# Side-chain changes in a minibinder against FabZ

The target is the bacterial 3-hydroxyacyl-(acyl-carrier-protein) dehydratase FabZ.

Target sequence: MRFILVDTILELEPGKRITASKVLPASEELFRDHFPGFPVVPGVILTEMMAQAAGRCLDAEEAHPGRAMLGKINSATFREWVKPDQEIRLHATITQNRQSFATAECFAEVEGKQVCSAGLFFVFVPHEQFVVGHQDEILLTYWRTHPERRPKAR

Starting binder sequence: GDFDDFEDAEEKLKAMRKTIKDLRKLLKKNNVDDKFIKMLLKDMDEVIDEVLENGDYDREEVELLANAILFIIILVIYLVERARRKRRRRRQ

Co-folded model of the target and the binder:
Amino acid sequence: MRFILVDTILELEPGKRITASKVLPASEELFRDHFPGFPVVPGVILTEMMAQAAGRCLDAEEAHPGRAMLGKINSATFREWVKPDQEIRLHATITQNRQSFATAECFAEVEGKQVCSAGLFFVFVPHEQFVVGHQDEILLTYWRTHPERRPKAR
Amino acid sequence: GDFDDFEDAEEKLKAMRKTIKDLRKLLKKNNVDDKFIKMLLKDMDEVIDEVLENGDYDREEVELLANAILFIIILVIYLVERARRKRRRRRQ
């Protein structure tokens, strides 16, 4: 299984806010064990979804000297069960955005109802720590489908 | 809640500032010259100063900053202990 927990970016203001979506199909192996007869998306997976959305929002700032990596989950609250095949709308707002760290307030919703929320702390790791040529296809697809929304680099 | 009190939020932010000073001293005392942690402490110091200067304390923001400081403390302790282990290994 690839560890990509965002399917589509719906709205993006680089370094400020993002709305994205994800569906976990009932066929996903994690549902075999979580739980037999009662398949639900684990809270840690919902948290990672929100973190990946926020991280992509931060990484969309092309001039930023580093890549966002989750440093701490400040809080996470789960209010409703999320089931397989439900569309999950992921929202992240960047509340501080500095050279070395960022903070984000995130929530997820299903059918217009907030199902979970999290406060997240990111650190920026210099790009040279990562494999050369790796590209975020989710972000690239957004820019390809909405070229008019891409801000001028710098 | 204590965060609803303007004076409590200000005291907490000032304590965070003092913690950053103490962390810088600890890094210097242990000869930890790490560019990343220095920038992280500088950026956090700037955010704390801006919040104090504005005087408009958002409870969620102050809590998020306080928890970020806890993460930074853990990272500084890790870097200091790593530096101490490297010195001990070279002597053995």

Every structure and outcome here is computed, so each verdict rests on a prediction and not on an experiment.

Round 1. The starting binder receives M39I, N67D and F71Y. Predicted affinity rises sharply, and this design becomes the reference. On binder helix 3, N67 hydrogen-bonds to target N74, whereas the negatively charged D67 forms a salt bridge with target K72 and touches F121. Y71 keeps the contact of F71 with target V123, gives up G71, K72 and F121, and hydrogen-bonds to the backbone of F124. On helix 2, I39 trades the contacts of M39 with target S100 for P65, while staying against Q99. The pose also shifts, bringing binder F36 against target P65, F124 and V125. The new polar pairings plausibly help, but no single change can take the credit.

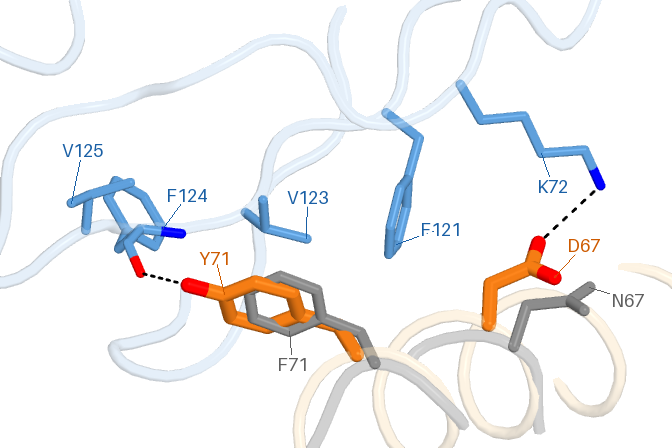
F71Y and N67D near target K72, F121, V123 and F124, with the old binder laid onto the new pose, old side chains in gray, new ones in orange and target residues in blue. In every panel, a dashed line is a polar contact in that particular model; the description keeps to bonds found in a majority of the models.

Round 2. Binder changes I39V, M44S and A68Y are predicted to be strongly deleterious, and the reference stands. In the reference, I39 meets target P65 and Q99, M44 lies against S100 and F101, and A68 also touches F101. The variant has no reliably modelled placement. Shortening residues 39 and 44 may remove nonpolar contact, while tyrosine may crowd the space that alanine occupies.

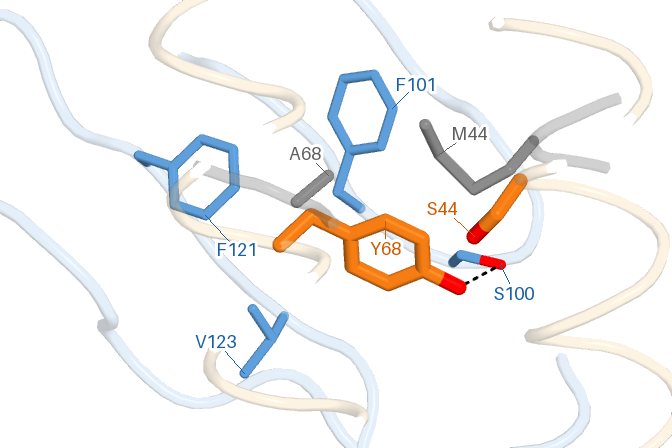
A68Y and M44S, with target S100, F101, F121 and V123.

Round 3. With D43L and V47D in helix 2, predicted affinity falls steeply, and neither change is kept. Binder D43 normally forms a salt bridge with target R98 and hydrogen-bonds to both the side chain and the backbone of S100. A leucine side chain can do none of this. Binder V47 rests against R98, and an aspartate there apparently cannot compensate, although the variant's pose is too uncertain to show why.

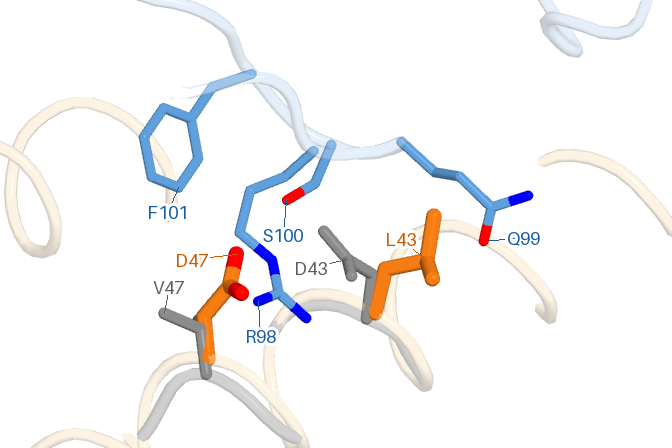
D43L and V47D laid onto the reference pose, beside target R98, Q99, S100 and F101.

Round 4. The combination of L40I, D43S and E50R is predicted to be highly damaging and is dropped. In the reference, binder L40 touches target S100, while D43 and E50 both pair with R98. Serine removes one negative charge and arginine reverses the other, which could turn attraction to R98 into repulsion. This reading comes from the old contacts, since no dependable new pose emerges.

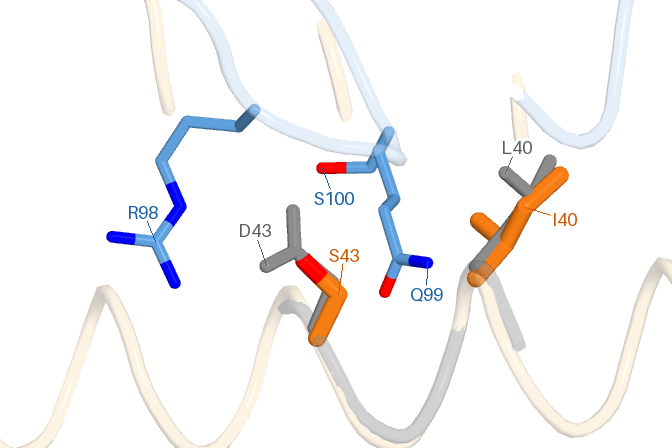
D43S and L40I laid onto the reference pose, near target R98, Q99 and S100.

Round 5. Y71L alone lowers predicted affinity greatly, so the binder retains Y71. Leucine still touches target V123, but it has no hydroxyl, and the hydrogen bond to the F124 backbone disappears. Nonpolar contact with V123 thus seems insufficient. The tyrosine's ring, its hydroxyl or both appear to matter.

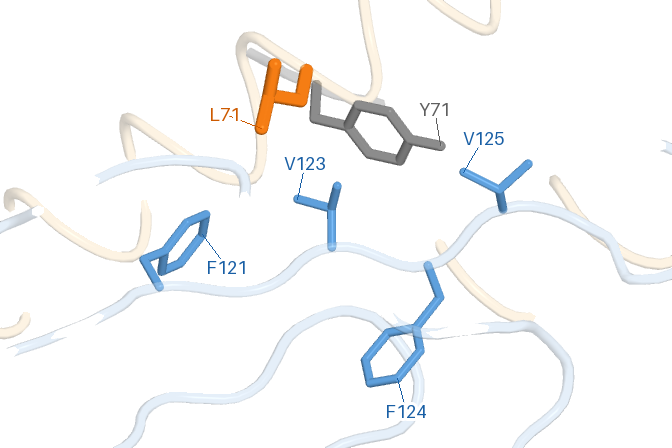
Y71L, with target F121, V123, F124 and V125.

Round 6. Together, F3Y, A9L and D33N are predicted to be neutral, and the reference is unchanged. Binder residues 3 and 33 lie in loops, and residue 9 lies in helix 1. None makes a persistent contact with the target before or after, which fits the outcome.

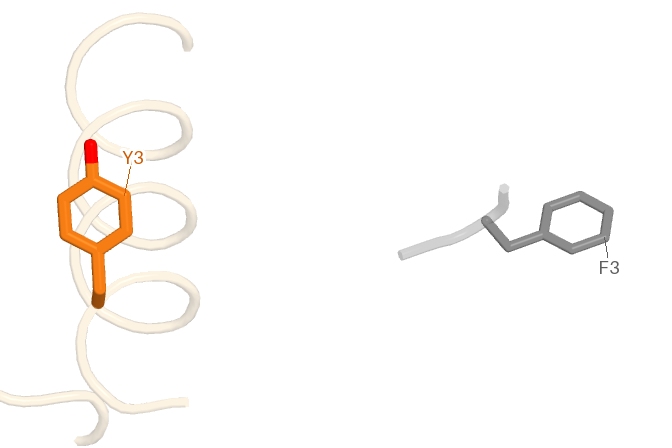
F3Y, with the old binder laid onto the new pose and no target residue near enough to draw.

Round 7. D67P is predicted to be deleterious and is not adopted. The binder's proline still lies against target K72 and F121, but it cannot form the aspartate's salt bridge with K72. Contacts also lapse between binder M44 and target S100, and between binder L64 and target F121. The missing charge is a likely cause, though proline also lacks a backbone NH and may distort helix 3.

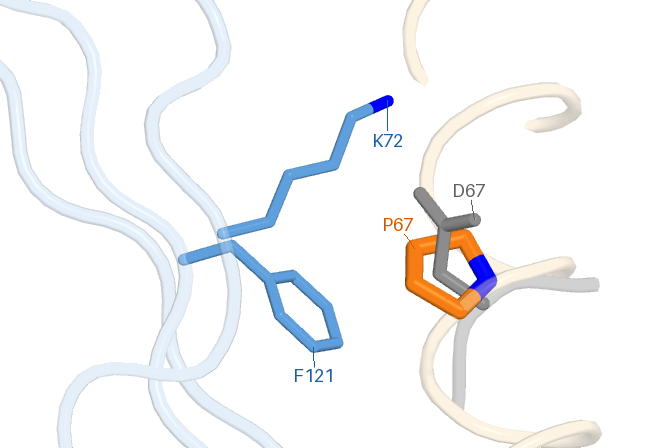
D67P beside target K72 and F121.

Round 8. Predicted affinity falls far below the reference with L40Y, E50Q and R82S, and all are discarded. The variant cannot be placed with confidence. Tyrosine may be too bulky where binder L40 meets target S100, and glutamine lacks the charge with which E50 pairs with target R98. Binder R82 only grazes target Q129, making its loss a less obvious cause.

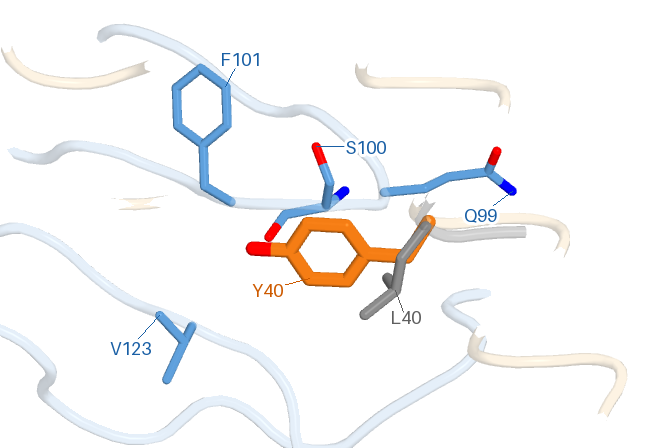
L40Y laid onto the reference pose, with target Q99, S100, F101 and V123.

Round 9. F36L with L65Y is predicted to be damaging, and the reference stays. Binder F36 spans target P65, F124, V125 and P126, and the smaller leucine keeps all but F124. Binder residue 65 touches target F101 as either leucine or tyrosine. New contacts, from binder L64 to target F101 and from binder L75 to target P126, do not offset the loss. The ring at 36 may fill its site better, but the cost could also come from Y65.

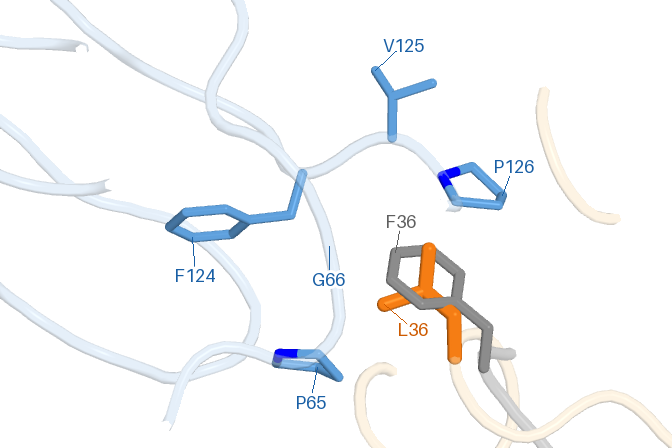
F36L, with target P65, G66, F124, V125 and P126.

Round 10. The pair F36Y and L40I is predicted to be severely deleterious and is set aside. Binder Y36 loses target V125 but keeps P65, F124 and P126, and adds a hydrogen bond to the F124 backbone. I40 touches target S100 just as L40 does. Binder L64 and Y78 also gain contacts, with target F101 and Q129 respectively. These differences do not explain so large a fall, and they show that an added hydrogen bond does not guarantee a better design.

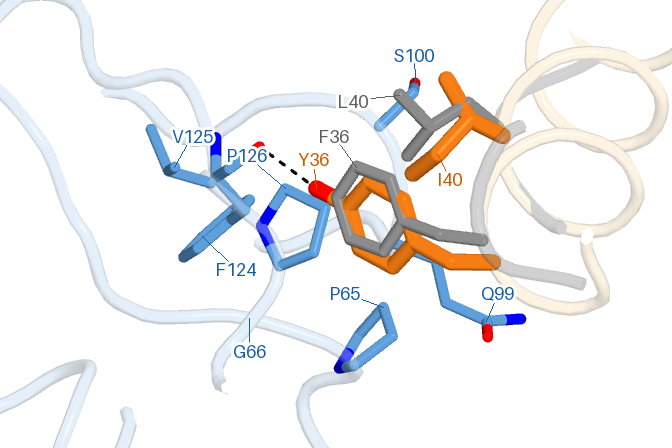
F36Y and L40I, with target P65, Q99, S100, F124, V125 and P126.

Round 11. L40T, E61Q and A68N bring a steep fall in predicted affinity and are not carried forward. No trustworthy pose results. Binder E61 has no lasting target contact in the reference, whereas L40 meets target S100 and A68 meets F101. Polar groups at these two nonpolar positions may be costly to bury, especially asparagine against an aromatic ring.

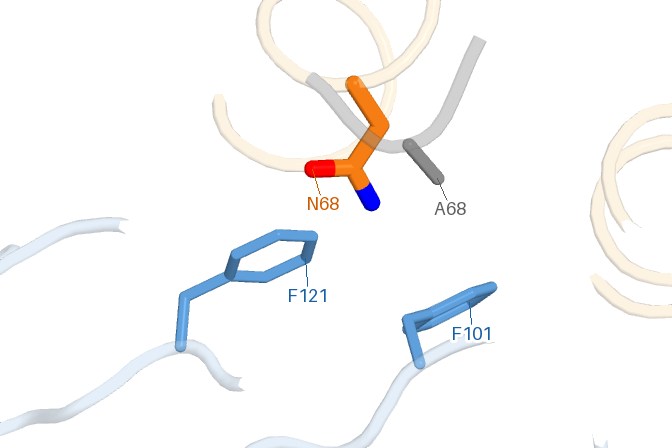
A68N beside target F101 and F121.

Round 12. L64I is predicted to be beneficial, and the variant becomes the reference. Binder L64 lies against target T103 and F121. Isoleucine keeps both and also reaches F101, while binder A68 gains contact with F121. The two side chains are equal in size and similarly hydrophobic, so the gain probably reflects shape, with branching nearer the backbone suiting this aromatic patch.

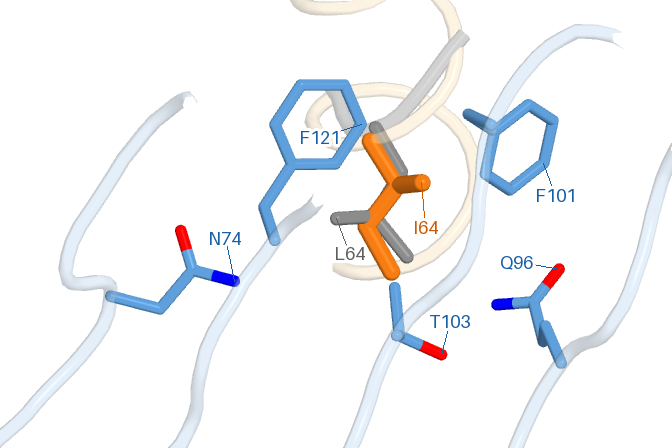
L64I, with target N74, Q96, F101, T103 and F121.

Round 13. L65I and Y71T are predicted to be very damaging, leaving the reference in place. At binder position 65, isoleucine loses the leucine's contact with target F101. T71 still touches target V123 but makes no hydrogen bond to the F124 backbone, presumably because its hydroxyl sits on too short a side chain. This agrees with round 5, although L65I may contribute.

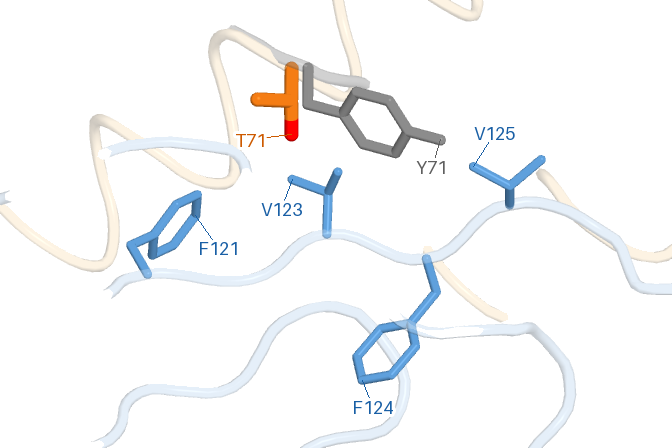
Y71T, with target F121, V123, F124 and V125.

Round 14. With D43G, E61Q and D67G, predicted affinity falls heavily, and the changes are abandoned. The glycines remove the binder side chains that engage target R98 and S100 on one side and K72 on the other, and they may loosen both helices. Binder E61, which hydrogen-bonds to target Q96 in the current reference, loses its charge. The model finds no convincing pose, and the effects cannot be separated.

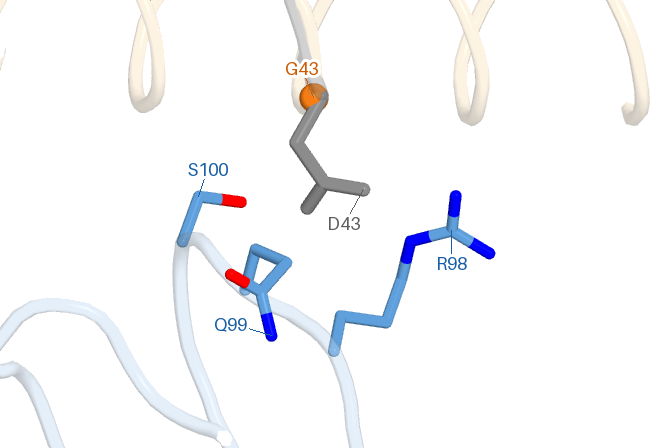
D43G laid onto the reference pose, beside target R98, Q99 and S100.

Round 15. I69V and L75Q are predicted to be advantageous, and this design becomes the reference. Both positions lie in binder helix 3, and neither holds a steady contact with the target before or after. The contacts therefore leave the gain unexplained.

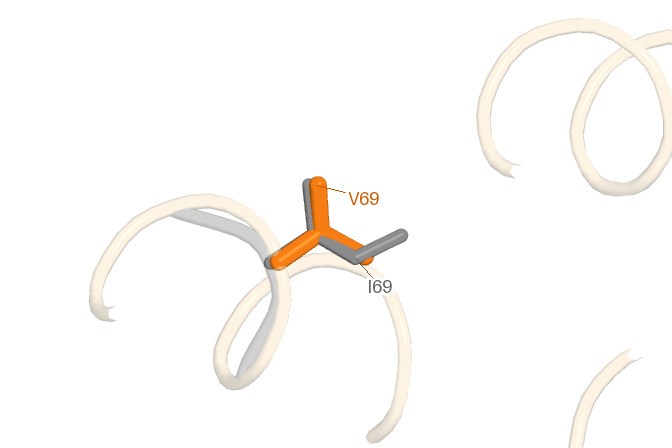
I69V, with no target residue near enough to draw.

The best design is that of round 15. It carries M39I, L64I, N67D, I69V, F71Y and L75Q, and its predicted affinity is far above that of the start, with a confidently modelled interface.

Final binder sequence: GDFDDFEDAEEKLKAMRKTIKDLRKLLKKNNVDDKFIKILLKDMDEVIDEVLENGDYDREEVEILADAVLYIIIQVIYLVERARRKRRRRRQ

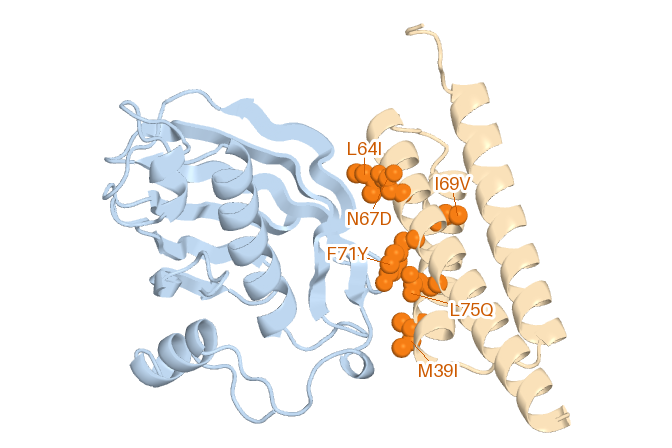
The final complex, with the target pale blue, the binder pale orange and side chains that differ from the start as orange spheres.

For this target, the predictions favor two helices that combine a nonpolar centre with specific polar partners. On binder helix 3, single changes support isoleucine at 64 against target F101, T103 and F121, aspartate at 67 opposite K72, and tyrosine at 71 reaching the F124 backbone. Binder L65 and the small A68 complete the cover of target F101.

On helix 2, the evidence comes from combined changes and is less specific. It favors acidic side chains at binder 43 and 50 for target R98, with D43 also bonding to S100. It also favors phenylalanine at 36 against target P65, F124 and P126, and nonpolar I39, L40, M44 and V47 along the target's R98 to F101 loop and nearby P65.

The predictions argue against removing or reversing the charges that face target R98 and K72, shortening binder Y71, or placing proline at 67. More tentatively, they disfavor bulky or polar replacements at binder 40 and 68.